Scientist: The binder covers a surface of loops, strands and a helix on a CoA pyrophosphatase from Myxococcota.

The target sequence is: MDAKRTVRRMLTRMSPLTERLIVNLTPGDPRPAGEAEKRAAVAVLLHDDPSGPRVLLMKRAERPGDPWSGHISLPGGRHEPFDPDLHATAIRETREELGVELAGARYLGQLTALMPRTSGPNGIMVTPFVFLTEVTVEPTCGPEALSAFWLPLETAAAGTYDSTYTYPGSQMTFPSWTYDGHVIWGLTWRILGDVLAAAKHGP

The starting design, a 76-residue minibinder, is: MLSDDEMFDLFEEFLEEYAEKHGLSDDSILDGFLDEFGDNLEEMFEFFAAILKEKLKDPELWREFQEIVREYRRSR

A model of the two together, with the target as the first chain:
């Protein structure tokens, strides 16, 4: 069996979205870099099931008085000095938050870091790292996570979950996805949009 | 009149008090605001006001927060 047929067979067993990510993503430089005072990493863990590619999200723990109670996020967190790079940060935080061992997953590469604002010393630069698991994983939520769920990513890309989030009692509106009662907005929504954008363009 | 940096410091000090009273991590709360709003104080204040009104009934903290918002408006 020649290498071209073997590669095609492997790609045919994956969703087109995942195949494009494999081709398009680069490892990048995972070290904390630049002038921002704070660095964070998140993990985009993909799984292709027969219905299409899914991404693992978590629902933040409910705590009285916490403004972020129940917020939907990718697993991740702040870089710590003992992490050798941001790739290690994403792996560590995913293990701590969801009990998922990303070291065993296939690493596909990283996305461009997102900065919420370009001015002032207080911004956090967030780098997404993309992984693929070929097996179903069952998260074991740590103290920071209430639950975890898989979002159908191609269905989201088709506009099926498109919504607008308005916090009760506020005039602020945010583009969002609503899936199974979960509202995905803000940074997580932006990062998943960048994942989809990376999957749109062929080589 | 206070600068945007001075207003941010005032809000950060408020968040420390808020977090302490609720047994929460002020770093975790602040990081969420920085993730979602960056240094945009107006959006942070609007979002937090909605949370205080909808989820919490703490008149002292509400009054302190309202003073921060009034100082912000005077600085504009």
């Amino acid at each position: 069996m020649d290498a071209k047929r073997t590669v095609r067979r492997m790609l045919t067993r994956m969703s087109p979205l995942t195949e494009r990510l494999i081709v398009n993503l680069t490892p990048g430089d995972p070290r904390p870099a630049g002038e921002a005072e704070k660095r964070a990493a998140v993990a985009v863990l993909l799984h292709d099931d027969p219905s299409g590619p899914r991404v693992l999200l978590m629902k933040r723990a409910e705590r009285p008085g916490d403004p972020w109670s129940g917020h939907i996020s990718l697993p991740g967190g702040r870089h710590e000095p003992f992490d050798p790079d941001l790739h290690a940060t994403a792996i560590r935080e995913t293990r701590e938050e969801l009990g998922v061992e990303l070291a065993g997953a296939r690493y596909l590469g990283q996305l461009t870091a997102l900065m919420p604002r370009t001015s002032g010393p207080n911004g956090i630069m967030v780098t997404p790292f993309v992984f693929l698991t070929e097996v179903t994983v069952e998260p074991t939520c740590g103290p920071e996570a209430l639950s975890a769920f898989w979002l159908p990513l191609e269905t989201a890309a088709a506009g099926t979950y498109d919504s607008t989030y308005t916090y009760p009692g506020s005039q602020m509106t945010f583009p969002s996805w609503t899936y199974d009662g979960h509202v995905i907005w803000g940074l997580t929504w932006r990062i998943l949009g960048d994942v989809l954008a990376a999957a749109k363009h062929g080589p | 009149m206070l600068s945007d940096d001075e207003m941010f410091d005032l809000f950060e000090e408020f968040l420390e008090e808020y977090a302490e009273k609720h047994g929460l991590s002020d770093d975790s709360i602040l990081d969420g605001f920085l993730d979602e709003f960056g240094d945009n104080l107006e959006e942070m204040f609007e979002f937090f006001a909605a949370i205080l009104k909808e989820k919490l009934k703490d008149p002292e903290l509400w009054r302190e927060f309202q003073e921060i918002v009034r100082e912000y408006r005077r600085s504009r």

What does that surface offer?

Colleague: Aromatic and aliphatic side chains, exposed loop backbone and several arginines, met mostly by the binder's second and third helices. Every structure and binding effect here is computed, not measured.

Scientist: How does the mutation F37→W alter the interaction?

Colleague: The predicted interaction is greatly diminished. F37, in the binder's second helix, rests against target M172 and F174, whereas this candidate has no reliable placement. Tryptophan may be too bulky there.

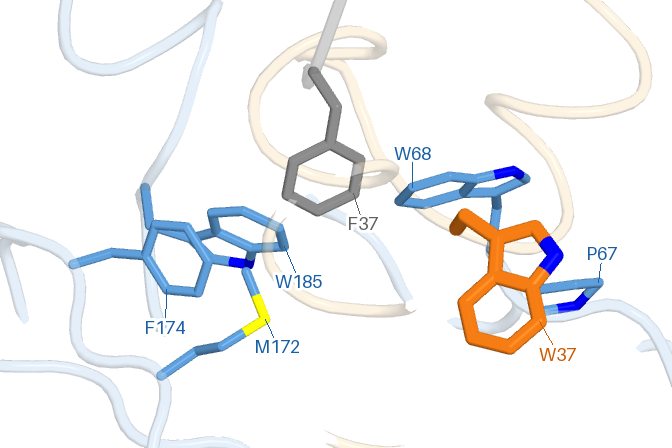
F37→W overlaid on the earlier pose near target W68, M172 and F174, with the old side chain gray, the new one orange and target residues blue. These views use one predicted model apiece and draw its polar contacts as dashes; some don't hold up in repeat predictions, and the text doesn't count them.

Scientist: Where does F48→Y stand relative to the best design so far?

Colleague: Far behind, as predicted. F48, in the third helix, lies against target P67; with tyrosine, the binding arrangement becomes uncertain. The added hydroxyl may be buried without a partner.

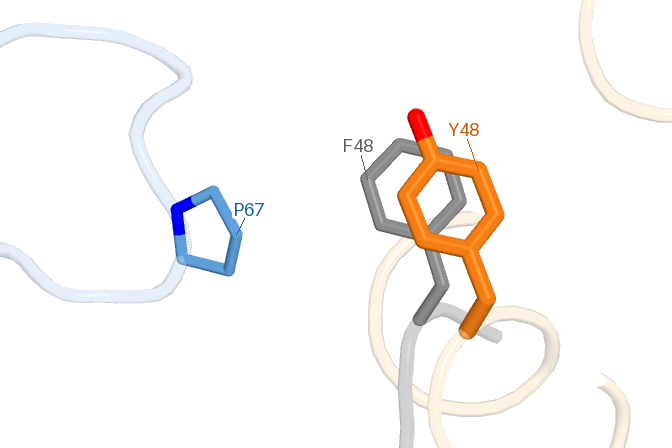
F48→Y beside target P67.

Scientist: Do F33→I, F37→T and A50→L together compromise recognition?

Colleague: Yes, predicted recognition suffers severely. Originally, binder F33 touches target P67 and W68, F37 touches M172 and F174, and A50 touches Y167 and S170. The candidate has no dependable pose. Losing the rings or crowding position 50 could each be responsible.

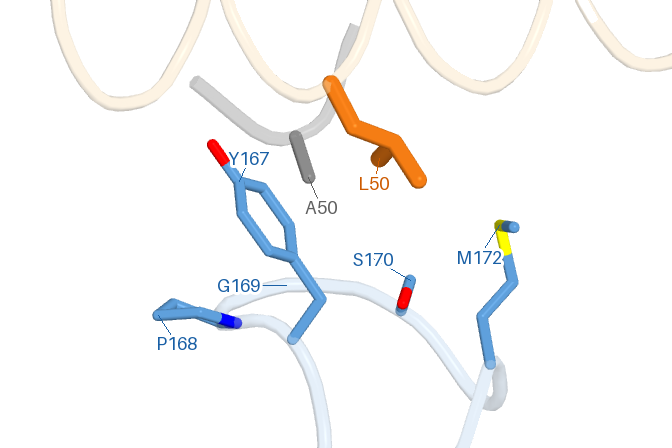
A50→L near target Y167, S170 and M172.

Scientist: If the binder carried L56→Y, would binding get stronger?

Colleague: Yes, it is predicted to, making this the best design so far. Neither leucine nor tyrosine at this third-helix position touches the target consistently, so the contacts leave the gain unexplained.

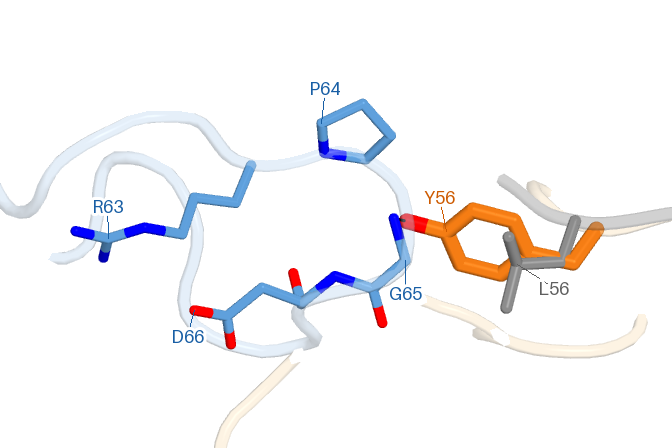
L56→Y near target R63, P64, G65 and D66.

Scientist: With Y56 kept, what does E46→F do to the interaction?

Colleague: The modelled interaction is diminished. Both side chains reach from the third helix to target M172, so the ring finds no new partner. Perhaps this position is exposed enough to suit a charged residue better.

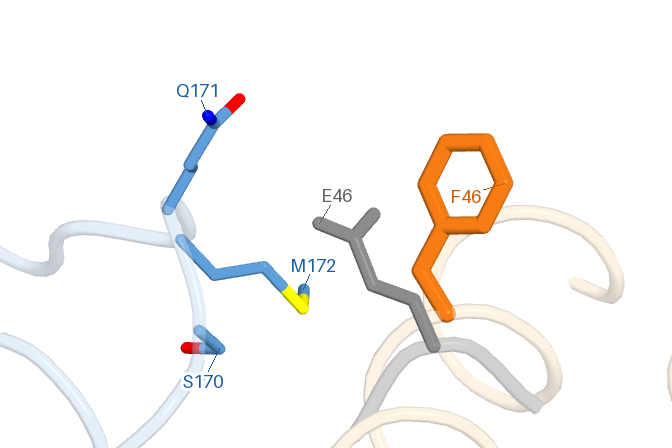
E46→F near target S170, Q171 and M172.

Scientist: How does a candidate with F33→L, F37→L and E46→D compare?

Colleague: It falls far behind in predicted binding. Binder F33 meets target W68, F37 meets M172 and F174, and E46 meets M172, but no convincing complex emerges after the changes. All three side chains shrink, which may loosen the packing, though none can be singled out.

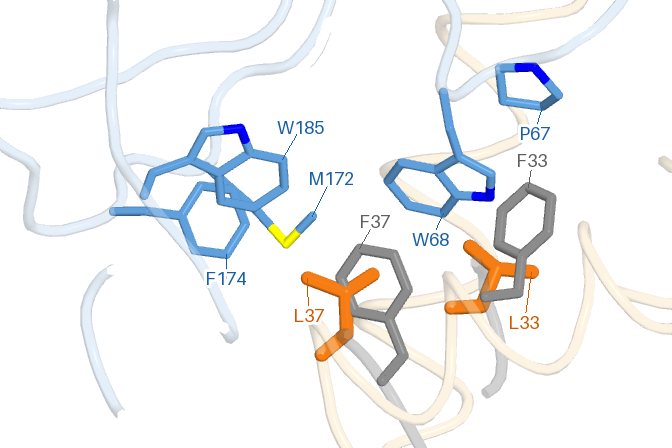
F37→L and F33→L near target W68, M172 and F174.

Scientist: Does F37→W compromise recognition now that the binder has Y56?

Colleague: Yes, the predicted loss is again large. Phenylalanine's fit against target M172 and F174 gives way to an uncertain pose, suggesting the difficulty lies with tryptophan itself.

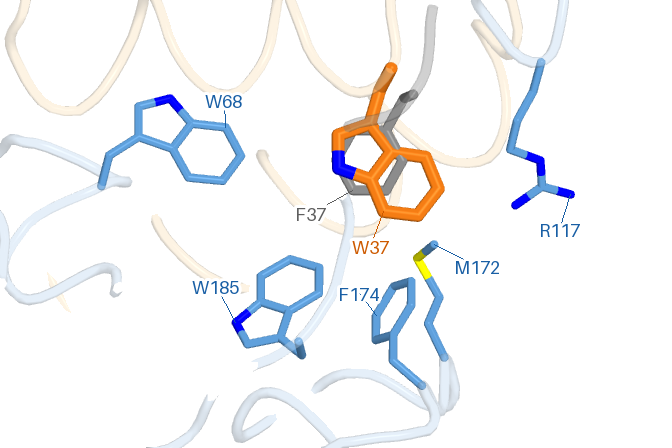
F37→W overlaid on the earlier pose near target W68, M172 and F174.

Scientist: Would E36→Y strengthen binding?

Colleague: No, binding is expected to weaken sharply. E36, in the second helix, hydrogen-bonds to target H71 and the L187 backbone. Tyrosine only packs against H71, reaching to target R60 and bonding to the I72 backbone. The binder shifts, and its Y18, L34 and D35 lose contact with target G65, N122 and L187, respectively. Accommodating the ring seems to pull other parts away.

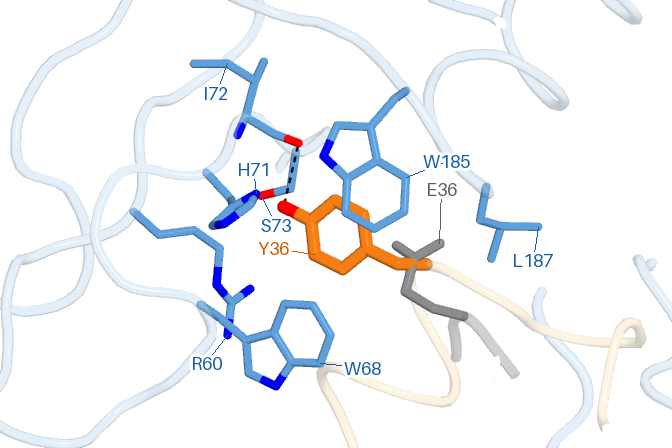
E36→Y near target R60, H71, I72 and L187.

Scientist: What effect does F47→E have?

Colleague: It greatly diminishes the predicted interaction. F47, in the third helix, nestles among target W68, Y167, M172 and W185. With glutamate, the binder cannot be placed reliably, probably because a charge is costly in that hydrophobic cluster.

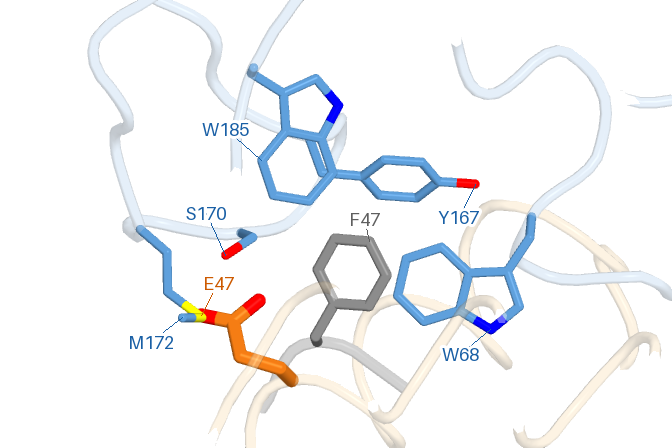
F47→E overlaid on the earlier pose among target W68, Y167, M172 and W185.

Scientist: Where do L24→F, F33→Y and E54→D together leave the binder?

Colleague: Far behind the best design so far, by prediction. Binder loop residue L24 lies along target R63, G65 and D66, F33 against W68, and E54 against P168 and G169. The candidate's pose is uncertain. Added bulk, a buried hydroxyl or shorter reach might each contribute.

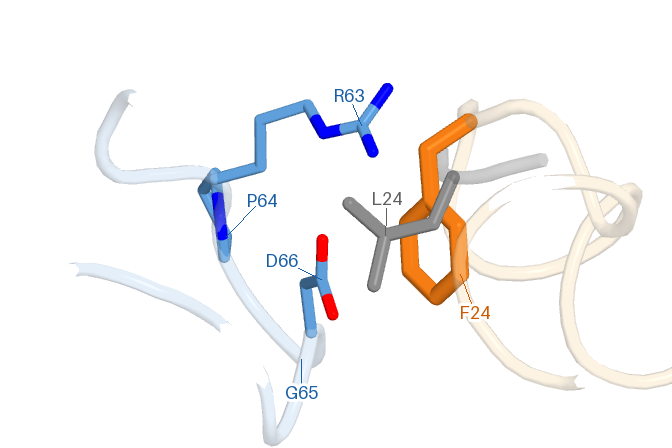
L24→F beside target R63, G65 and D66.

Scientist: Does D35→L compromise recognition?

Colleague: No, predicted recognition improves, and this becomes the best design so far. Aspartate in the second helix touches target L187; leucine also reaches I124. A nonpolar side chain plausibly suits those neighbors better. Binder D31 trades packing on target R78 for a salt bridge with K38, and binder D39 gains hydrogen bonds to the backbone of P116 and T118, while binder E54 leaves P168.

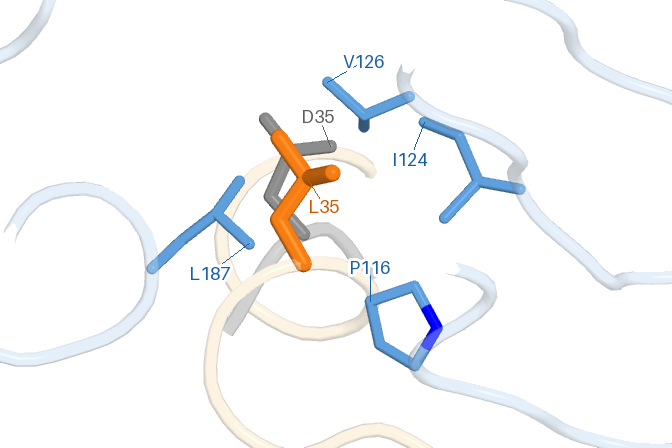
D35→L near target I124, V126 and L187.

Scientist: With L35 carried forward, would E36→D strengthen binding?

Colleague: No, modelled binding weakens. Aspartate keeps the hydrogen bonds to target H71 and the L187 backbone, but loses packing against G186 and L187. It and binder F37 pick up target W185, apparently without compensating. Glutamate's length seems to matter along with its charge.

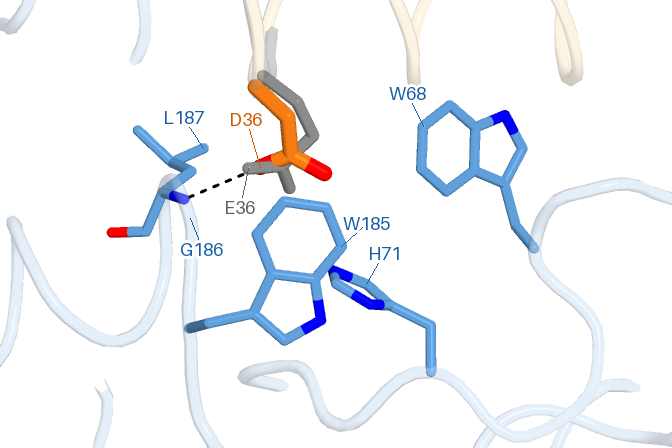
E36→D near target H71, W185, G186 and L187.

Scientist: How does F33→L alone alter the interaction?

Colleague: The predicted interaction is essentially unaltered, so F33 stays. Leucine meets target W68 as phenylalanine does. Elsewhere, changes go both ways: binder D5 gains a salt bridge with target R117, while binder D39 loses its bonds to the target backbone. This hints that the earlier candidate containing L33 suffers from its other mutations, or their combination.

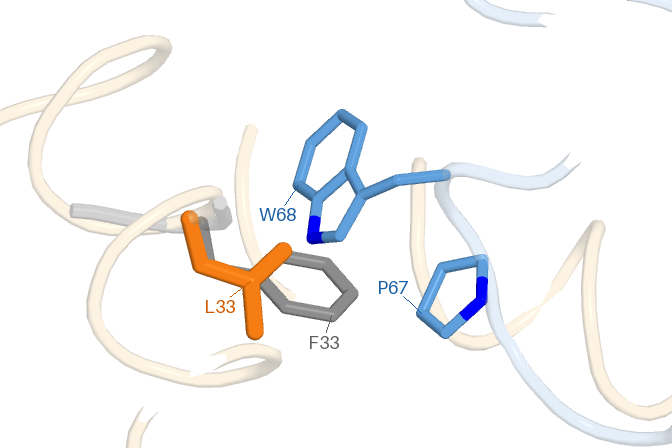
F33→L beside target P67 and W68.

Scientist: Where does a candidate with L30→N, D39→L and E43→I stand?

Colleague: Far behind in the predictions. Binder L30 only grazes target K38, loop residue D39 hydrogen-bonds to P116 and T118, and E43 touches M172. No trustworthy pose remains. Losing aspartate's polar side chain could matter, but so could disturbing the binder's own fold.

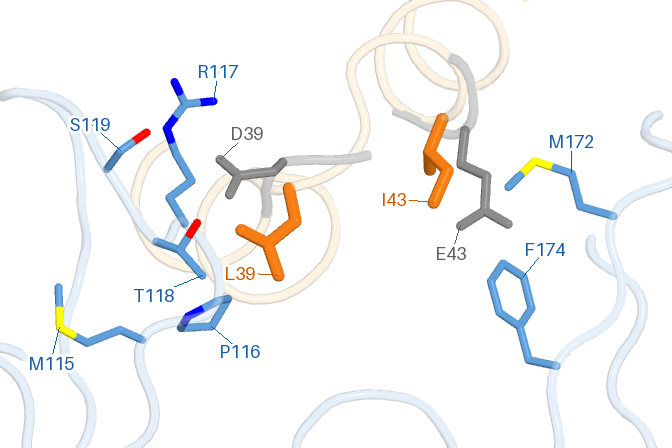
D39→L and E43→I overlaid on the earlier pose near target P116, R117, T118 and M172.

Scientist: Does F33→Q compromise recognition?

Colleague: Yes, severely, according to the prediction. Phenylalanine covers target W68, while the glutamine candidate has no settled placement. Since leucine is tolerated, this position seems to need hydrophobicity more than a ring.

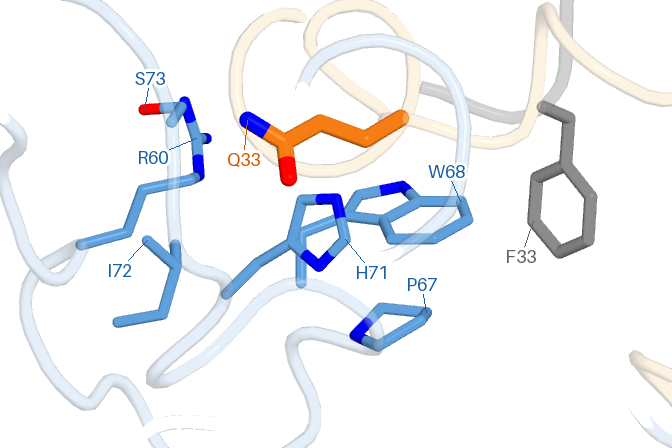
F33→Q overlaid on the earlier pose near target P67, W68 and H71.

Scientist: Would E43→L make binding stronger?

Colleague: No, predicted binding stays about the same, and E43 is retained. Either side chain reaches target M172 from the third helix, so the charge appears dispensable. Binder Y18 loses contact with target P67, and binder D39 its bond to P116, at little apparent cost.

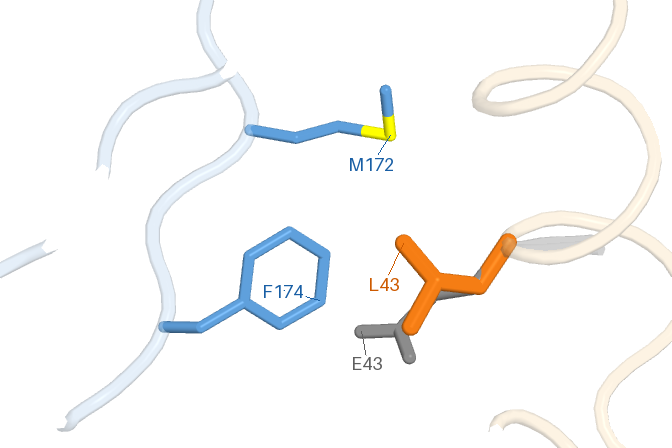
E43→L near target M172 and F174.

Scientist: What do Y18→Q, G32→Q and Y56→F together do to the interaction?

Colleague: They enhance it in the prediction, giving a new best design so far. In the first helix, Q18 gives up tyrosine's contacts with target G65 and P67. In the second, Q32 packs against target W68, which glycine only brushes. Binder Y56 by now touches target G65 and bonds to the D66 backbone; F56 loses that bond but lies along G65, D66 and P67.

Binder D5 and D26 gain salt bridges with target R117 and R63, while binder D39 loses its bonds to P116 and T118. Better packing may explain the gain, but no single mutation can take credit.

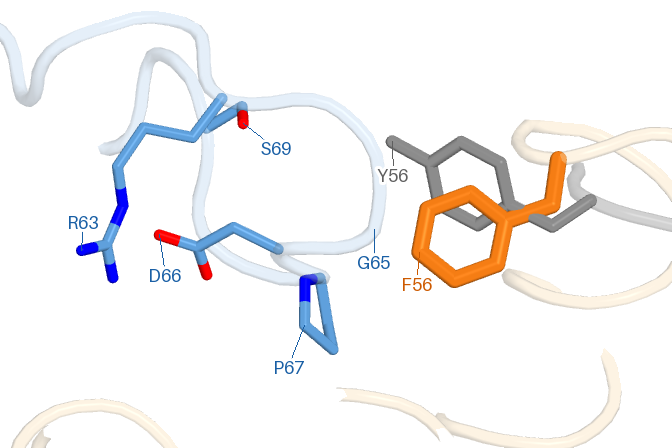
Y56→F beside target G65, D66 and P67.

Scientist: How does A50→S compare with that design?

Colleague: It falls behind in predicted binding. Alanine, in the third helix, packs against target Y167; serine instead hydrogen-bonds to the P168 backbone. Binder L35 gains target P116 but loses its bond to R190, and binder F8 and F37 lose N122 and F174. The new hydrogen bond apparently does not repay the lost packing.

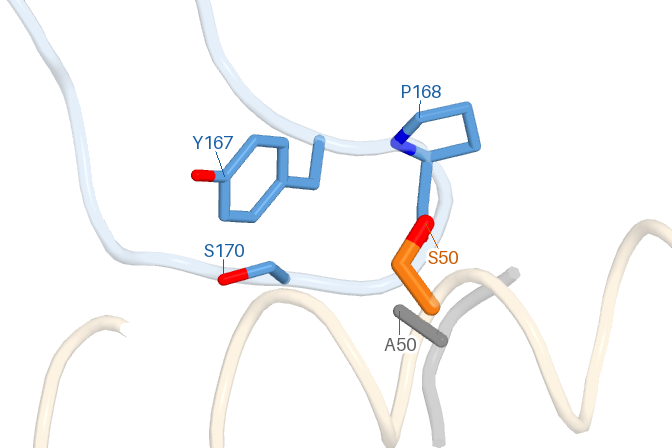
A50→S near target Y167, P168 and S170.

Scientist: Which design is best overall?

Colleague: The one carrying Y18→Q, G32→Q, D35→L and L56→F, the last by way of tyrosine. Its predicted binding is far better than the starting design's, and its interface is modelled with confidence.

Its sequence is: MLSDDEMFDLFEEFLEEQAEKHGLSDDSILDQFLLEFGDNLEEMFEFFAAILKEKFKDPELWREFQEIVREYRRSR

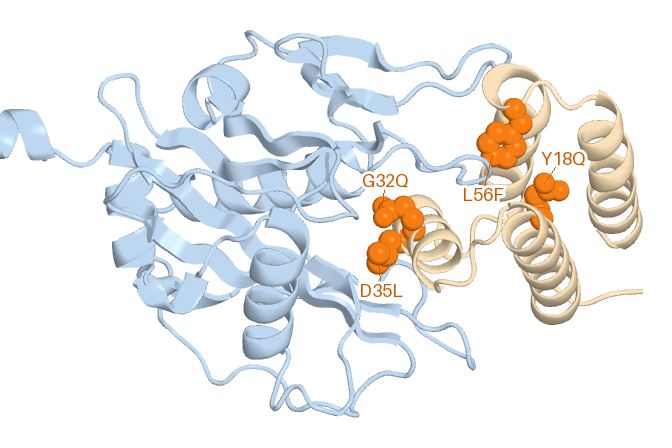
The final complex, with the target pale blue, the binder pale orange and side chains that differ from the start as orange spheres.

Scientist: So what does this target want from a binder?

Colleague: The predictions favor hydrophobic cover for target P67, W68, Y167, M172, F174 and W185. On the binder, that means phenylalanine at 37, 47 and 48, phenylalanine or leucine at 33, and alanine at 50. Leucine at 35 suits target I124 and L187, while glutamate at 36 combines packing with hydrogen bonds to target H71 and the L187 backbone. Binder position 43 accepts glutamate or leucine. Q18, Q32 and F56 are supported only as a group, and the binder's aspartates pair with the surrounding target arginines.

The predictions argue against larger rings at binder positions 37 and 48, tyrosine or a shorter acid at 36, phenylalanine at 46, and polar replacements at 33, 47 and 50.